# Tuning a minibinder against anaerobic ribonucleoside-triphosphate reductase-activating protein

The target is anaerobic ribonucleoside-triphosphate reductase-activating protein.

Target sequence: MKYNKIRKMDISDGPGVRVSIFMQGCAFNCKNCFNPETHDFNGGKEFTDDTIKRVMELCENENVEGLSILGGEPMHPKNIEGTTKLAKTFKEKFPNKNLWAWTGFQFDKDLKDKEVLKYIDVLVDGQYADELHNPTLSWRGSENQRVIDVQKSLKNGEVTVWEDAS

Starting binder sequence: SYKARLLAEVASLVRQIIAYAKMIYDKNREKFKQNPKLYRRFRRLVNILIALIITIGNNDEDDSLEEDIEALKILLQKMKDFLANH

Backbone model:
């Protein structure tokens, strides 16, 4: 498993100041993808326990609101085990910080039984669709994507859209 | 030096962001009183600036200044967009 980059102060991929990690590898080939450098599964850097340790160290910053997991496709079969380990480690160490993730898969069709969902607060799901691009949207690139409150959705048994209460 | 130029750029970006924040507040004074959700959106941008300044001030890694500058440029654009839309 590989990752592309880690950002210590990301203000573009979720609310507030965040640490973000861009996973390497994606099979969707979306037209005009925002992160085309993350598509090649053989690109990037080795994702190891030291990678997880570095992300945790960055998240110790009290001005960091949360962690964002995106990039290529964090939920791809080649990546989901590492993504799950990172997400679990983060929530165990920082139970009061939020975890956001982006995926081209669909929460209720593709991911509903995946362990990783236990640790995700907000999931942006759906493939980026260039023909539905809308630059005024928050946290998503195209109108077909959803911003999902994962824990409420799991509790209620139905997809619940995330509401920005802050 | 290279580091000194990057620090000067940080300072310039921070001054510009503050100037835009003042313009936004002055333009929207009455609107913020009547629309607390809009005011909270503005305050989030200000709080992001504060968090960036504190983090930049506490960081001793040289190559991180480029990341800091990128974050400040993004915040400046968010302030410009806010002013244009409100």
């Amino acid at each position: 498993m590989k990752y592309n980059k880690i950002r210590k102060m990301d203000i573009s991929d979720g609310p507030g100041v965040r640490v973000s990690i861009f996973m390497q590898g994606c099979a969707f080939n979306c037209k005009n993808c925002f992160n085309p450098e993350t598509h090649d599964f053989n690109g990037g850097k080795e994702f190891t326990d030291d990678t997880i340790k570095r992300v945790m160290e960055l998240c110790e910053n009290e001005n960091v609101e949360g962690l964002s997991i995106l990039g290529g496709e964090p939920m791809h079969p080649k990546n989901i085990e590492g993504t799950t380990k990172l997400a679990k480690t983060f929530k165990e160490k920082f139970p009061n910080k939020n975890l956001w993730a982006w995926t081209g898969f669909q929460f209720d069709k593709d991911l509903k039984d995946k362990e990783v969902l236990k640790y995700i607060d907000v999931l942006v799901d759906g493939q980026y669709a260039d023909e539905l691009h809308n630059p005024t949207l928050s946290w998503r690139g195209s109108e077909n994507q959803r911003v999902i409150d994962v824990q409420k959705s799991l509790k209620n048994g139905e997809v619940t859209v995330w509401e920005d209460a802050s | 030096s290279y580091k000194a130029r990057l620090l000067a750029e940080v300072a310039s970006l921070v001054r510009q962001i503050i100037a835009y924040a003042k313009m936004i507040y002055d333009k929207n004074r009455e609107k913020f009183k009547q629309n607390p959700k809009l005011y909270r959106r503005f305050r989030r941008l200000v709080n992001i600036l504060i968090a960036l300044i504190i983090t930049i001030g506490n960081n001793d890694e040289d190559d991180s200044l480029e990341e800091d500058i990128e974050a400040l440029k993004i915040l400046l654009q968010k302030m410009k967009d806010f002013l244009a839309n409100h």

All structures and binding effects described here are computed, not measured in a laboratory.

## 1. Asn59Gln and Glu67Tyr

The first mutant pairs Asn59Gln in a binder loop with Glu67Tyr in helix 3, and predicted affinity decreases. Gln59 gains a hydrogen bond to target Lys8, but Tyr67 gives up the glutamate's contact with target Arg7 and its hydrogen bond to the Lys8 backbone. Binder Asp68 also loses its salt bridge to Lys8. These losses probably outweigh the new bond, and the starting design remains the baseline.

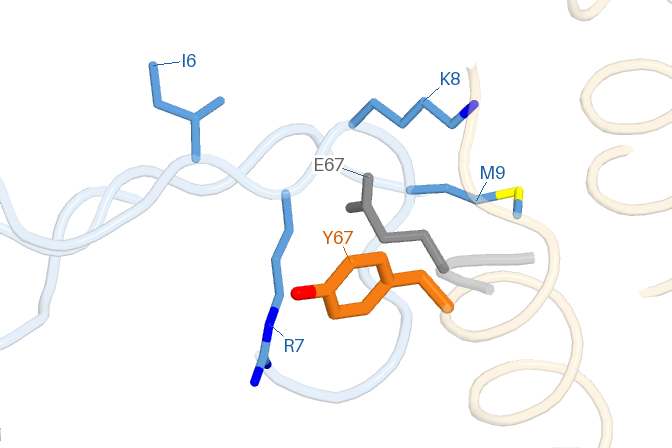
Glu67Tyr, with the old side chain in gray, the new one in orange, and target Ile6, Arg7, Lys8 and Met9 in blue. The close-ups each come from a single predicted structure, whose polar contacts are dashed; the text goes by what most predictions agree on, which may be fewer bonds.

## 2. Ile48Tyr and Leu75Phe

Ile48Tyr in helix 2 and Leu75Phe in helix 3 bring a large predicted loss. In the baseline, Ile48 nestles against target Ile11, Gly16 and Val17, while Leu75 grazes Ile11. Aromatic rings may be too bulky here, but the mutant cannot be placed reliably on the target, so that remains a guess.

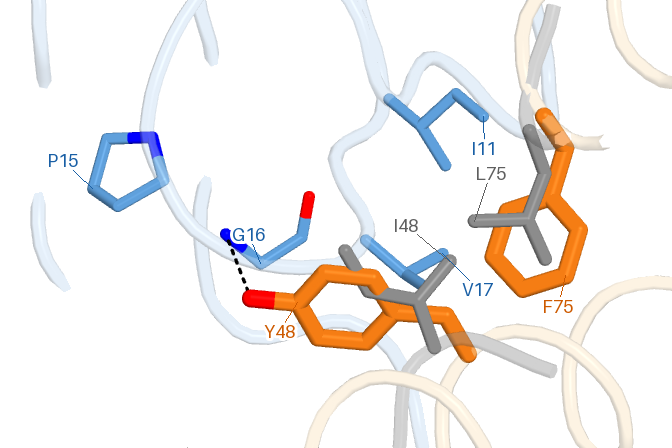
Ile48Tyr and Leu75Phe beside target Ile11, Pro15, Gly16 and Val17.

## 3. Ile74Val

Ile74Val, in helix 3, leaves predicted affinity about the same. Both side chains rest on target Ile11, which suggests that isoleucine's extra carbon adds little to this hydrophobic contact. The baseline keeps Ile74.

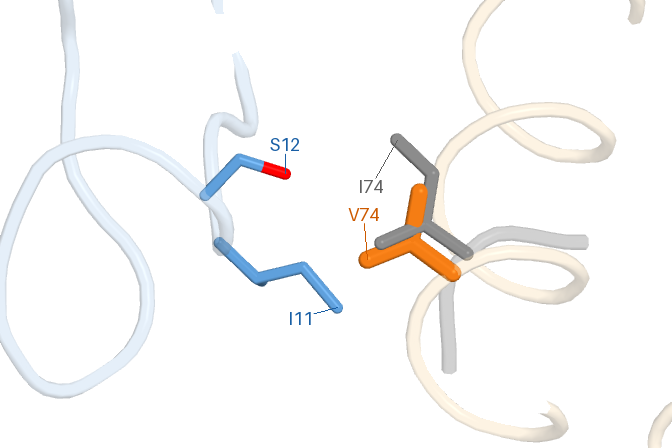
Ile74Val with target Ile11 and Ser12.

## 4. Ile54Leu

With Ile54Leu in helix 2, the modelled interaction is essentially unchanged. Leucine lies more fully against target Asn63, and binder Ala51 picks up target Val17, but the salt bridge from binder Glu61 to target Arg54 disappears. The changes may offset each other, and the mutation is not kept.

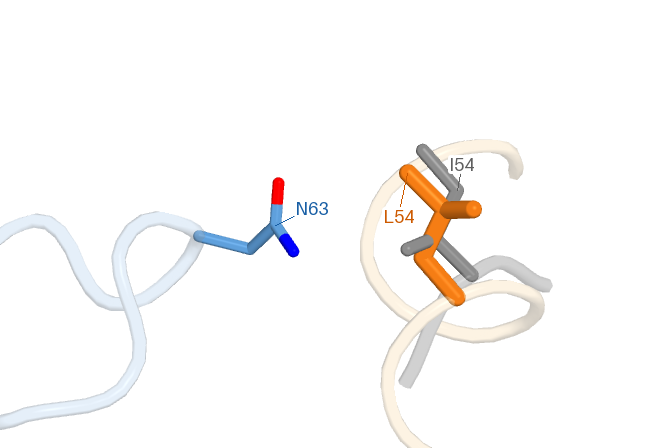
Ile54Leu next to target Asn63.

## 5. Asp68Leu and Leu75Lys

Asp68Leu and Leu75Lys, both in helix 3, are predicted to impair binding severely. Baseline Asp68 forms a salt bridge with target Lys8 and touches Met9, while Leu75 sits at the edge of target Ile11. No dependable model of the mutant complex emerges. Leucine may fit poorly at 68, or lysine may bring a charge too close to a hydrophobic surface.

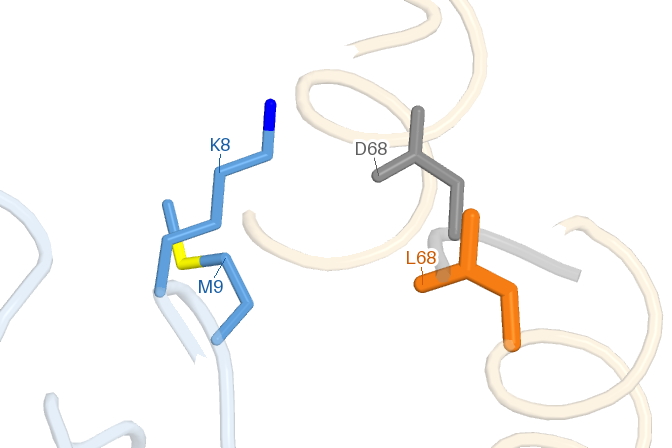
Asp68Leu with target Lys8 and Met9.

## 6. Ala71Thr

Ala71Thr, in helix 3, is predicted to improve binding. Alanine hardly reaches target Met9 and Ile11, whereas threonine hydrogen-bonds to the Met9 backbone and leans on Ile11. Binder Leu75 also settles against Ile11.

Threonine carries both a hydroxyl and a methyl group, which seems to suit a spot where exposed backbone lies beside a hydrophobic side chain. This mutant becomes the baseline.

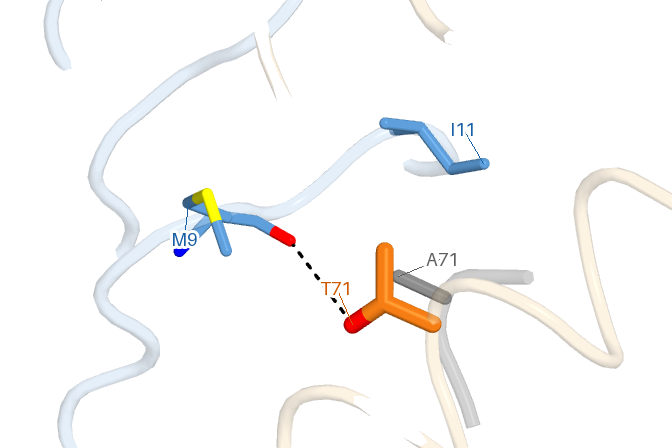
Ala71Thr alongside target Met9 and Ile11.

## 7. Ala51Val and Lys78His

Combining Ala51Val in helix 2 with Lys78His in helix 3 makes the modelled interaction weaker. Val51 keeps alanine's contact with target Asn63 and adds Val17, but His78 only brushes target Ile11, which lysine lay against. Lysine's long hydrocarbon stem may be useful packing material, or valine may crowd its site. The pair cannot separate these possibilities.

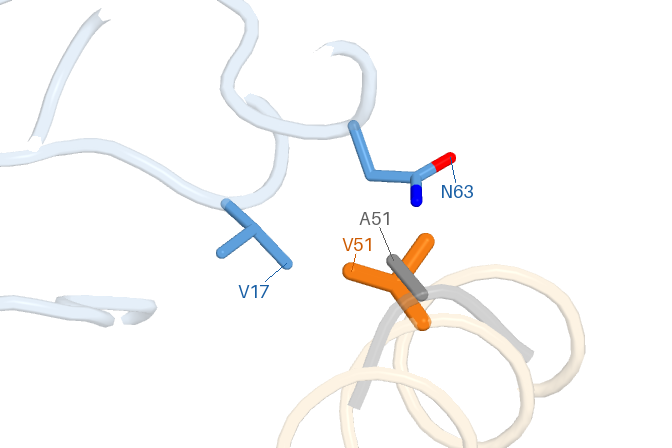
Ala51Val near target Val17 and Asn63.

## 8. Ile54Arg and Asp68Gly

Ile54Arg in helix 2 and Asp68Gly in helix 3 produce a large predicted gain. Binder Arg54 lies against target Asn63, which isoleucine scarcely reached. Gly68 gives up the salt bridge to target Lys8 and only skims Met9.

The surrounding contacts shift too. Binder Ala51 and Leu52 gain target Val17, and binder Ile56 gains Met9. Meanwhile, binder Ile48, Ala51 and Leu75 lose their packing against Val17, Asn63 and Ile11, respectively. Removing the side chain at 68 may let the helices settle more favorably, though neither mutation can be credited alone. Both enter the baseline.

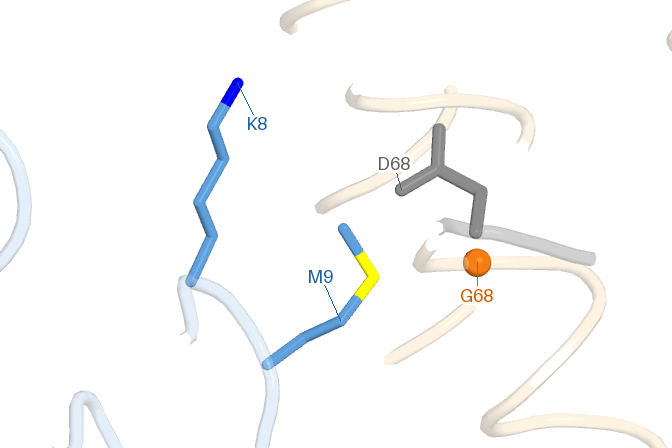
Asp68Gly beside target Lys8 and Met9.

## 9. Ala51Thr and Glu67Asp

With Ala51Thr and Glu67Asp, predicted affinity decreases sharply. In the current baseline, Glu67 lies along target Arg7, Lys8 and Met9, forming a salt bridge with Arg7 and hydrogen bonds to the backbone of Lys8 and Met9. Aspartate, one carbon shorter, keeps the salt bridge but no longer reaches Met9.

Thr51 adds contact with target Asn63, while binder Arg54 loses it and binder Thr55 loses its hydrogen bond to target Asn61. Shorter reach at 67 and added bulk at 51 could both contribute.

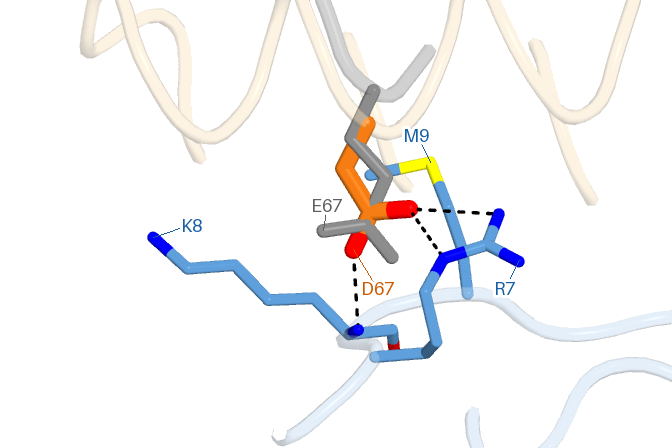
Glu67Asp with target Arg7, Lys8 and Met9.

## 10. Leu52Ile and Ile74Asp

Leu52Ile in helix 2, together with Ile74Asp, is predicted to diminish binding. Leu52 fits against target Met9, Ile11 and Val17, while isoleucine, which branches closer to the backbone, makes only glancing contact. Asp74 stays on Ile11 and adds a salt bridge to target Arg7. That apparently fails to make up for looser packing, or for placing a charge beside Ile11.

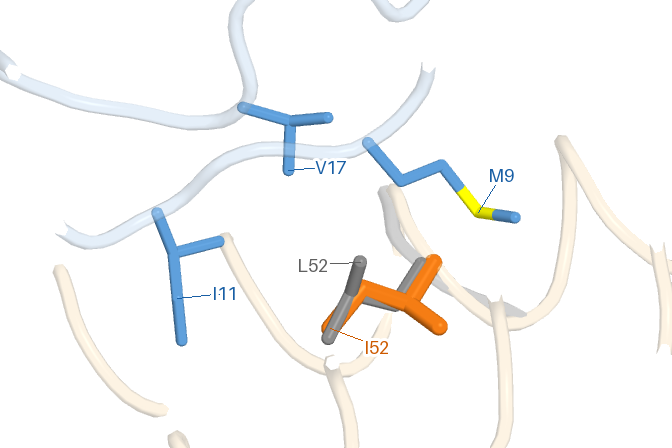
Leu52Ile facing target Met9, Ile11 and Val17.

## 11. Glu70Tyr

Glu70Tyr, in helix 3, gives a predicted loss. Tyrosine rests against target Arg7 but cannot reproduce glutamate's salt bridge to it. As this is the only mutation, it suggests that a complementary charge is worth more here than an aromatic surface.

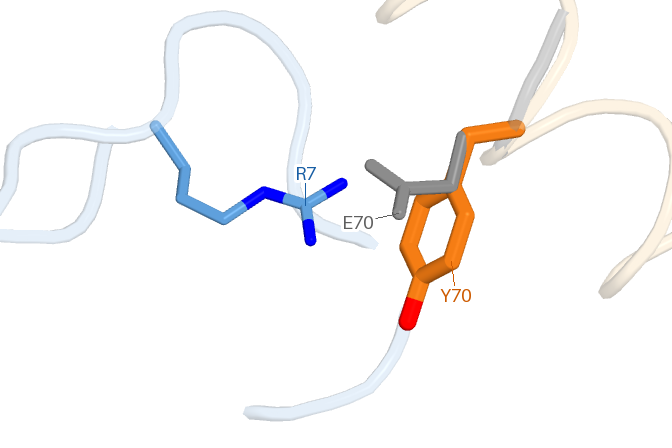
Glu70Tyr next to target Arg7.

## 12. Arg44Lys and Thr55Ile

Arg44Lys and Thr55Ile, both in helix 2, make the modelled interaction stronger. Lys44 preserves the salt bridge to target Asp164 and a hydrogen bond to Ser166, though the bond to that serine's backbone goes. Ile55 gives up threonine's hydrogen bond to target Asn61, keeps Met9 and adds Val17 and Asn63. Binder Ile48 also regains Val17.

Broader hydrophobic coverage from position 55 is a plausible explanation, but no mutant isolates it. Both mutations join the baseline.

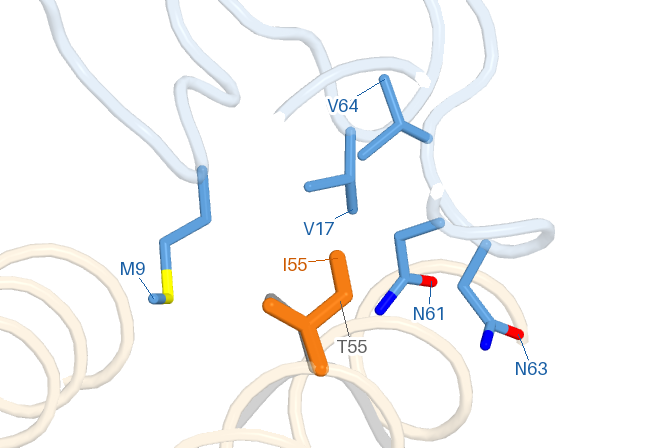
Thr55Ile among target Met9, Val17, Asn61, Asn63 and Val64.

## 13. Glu67Trp

Glu67Trp is predicted to impair binding greatly. Tryptophan still touches target Arg7 and Lys8, but the salt bridge, the backbone hydrogen bonds and the contact with target Met9 all vanish. A large ring appears to be a poor substitute for a carboxylate that can engage both a positive charge and backbone amides.

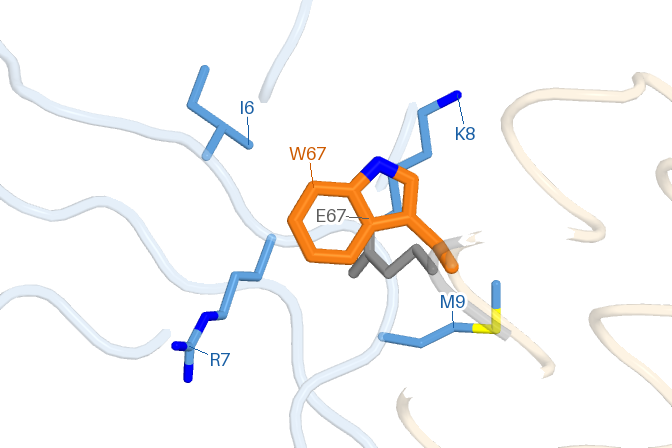
Glu67Trp alongside target Ile6, Arg7, Lys8 and Met9.

## 14. Ile48Phe and Arg54Tyr

When the binder takes Ile48Phe and Arg54Tyr, predicted affinity decreases. Phe48 still meets target Ile11, Gly16 and Val17, and Tyr54 still meets target Asn63, so the contacts do not explain the result. Mutant 2 also put a ring at 48, but in each case a second mutation clouds the comparison.

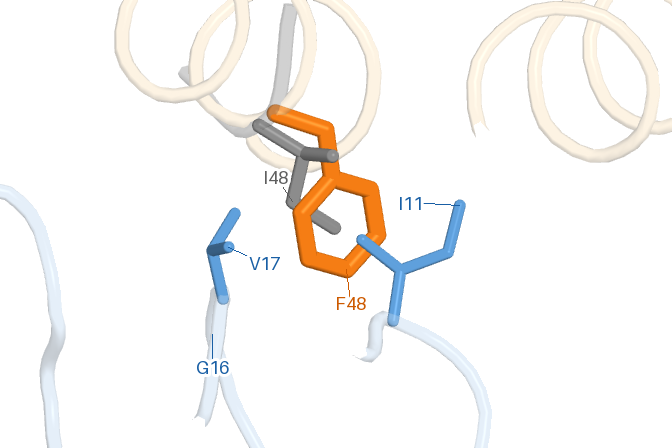
Ile48Phe with target Ile11, Gly16 and Val17.

## 15. Ile55Tyr

Ile55Tyr makes little difference to predicted affinity. Tyrosine keeps target Met9 and Asn63 and trades Val17 for Asn61 and Val64. Binder Ile48 and Ala51 also lose Val17, and binder Ile56 loses Met9. The ring's wider reach may roughly balance the packing lost nearby, and Ile55 stays.

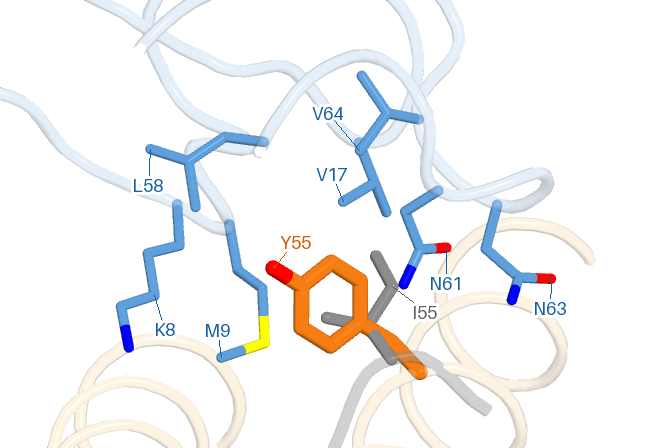
Ile55Tyr with nearby target residues, including Met9, Val17, Asn61, Asn63 and Val64.

## The final design

The best design is mutant 12, which carries Arg44Lys, Ile54Arg, Thr55Ile, Asp68Gly and Ala71Thr. It shows a large predicted gain over the start, and its interface is modelled with confidence.

Final binder sequence: SYKARLLAEVASLVRQIIAYAKMIYDKNREKFKQNPKLYRRFRKLVNILIALIRIIGNNDEDDSLEEGIETLKILLQKMKDFLANH

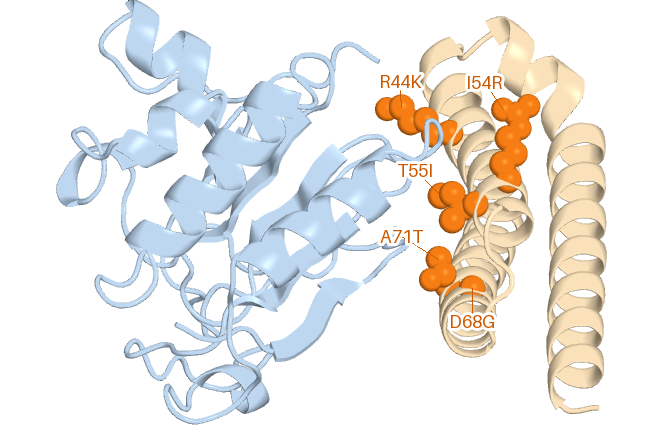
The final complex, with the target in pale blue, the binder in pale orange, and side chains that differ from the start as orange spheres.

## What this target wants from a binder

The predictions favor aliphatic side chains over the hydrophobic patch formed by target Met9, Ile11 and Val17. Binder helix 2 supplies Ile48, Leu52, Ile55 and Ile56 around a small Ala51, while helix 3 meets Ile11 with Ile74 and Lys78. There is some latitude, since valine at 74 and tyrosine at 55 do about as well.

Along target residues 7 to 9, they favor well-placed polar groups. Binder Glu67 and Glu70 pair with target Arg7, while Glu67 and Thr71 hydrogen-bond to the target backbone. Single mutations support each of these choices. Binder Asp63 and Ser64 engage target Lys8, and a positive side chain at binder position 44 meets target Asp164 and Ser166. Binder Arg54 and Gly68 are favored as a pair, despite the loss of a salt bridge.

The clearest thing to avoid is replacing binder Glu67 or Glu70 with an aromatic residue. Paired mutations also argue, less firmly, against shortening Glu67, rings at 48, larger residues at 51, isoleucine at 52, and new charges at 74 or 75.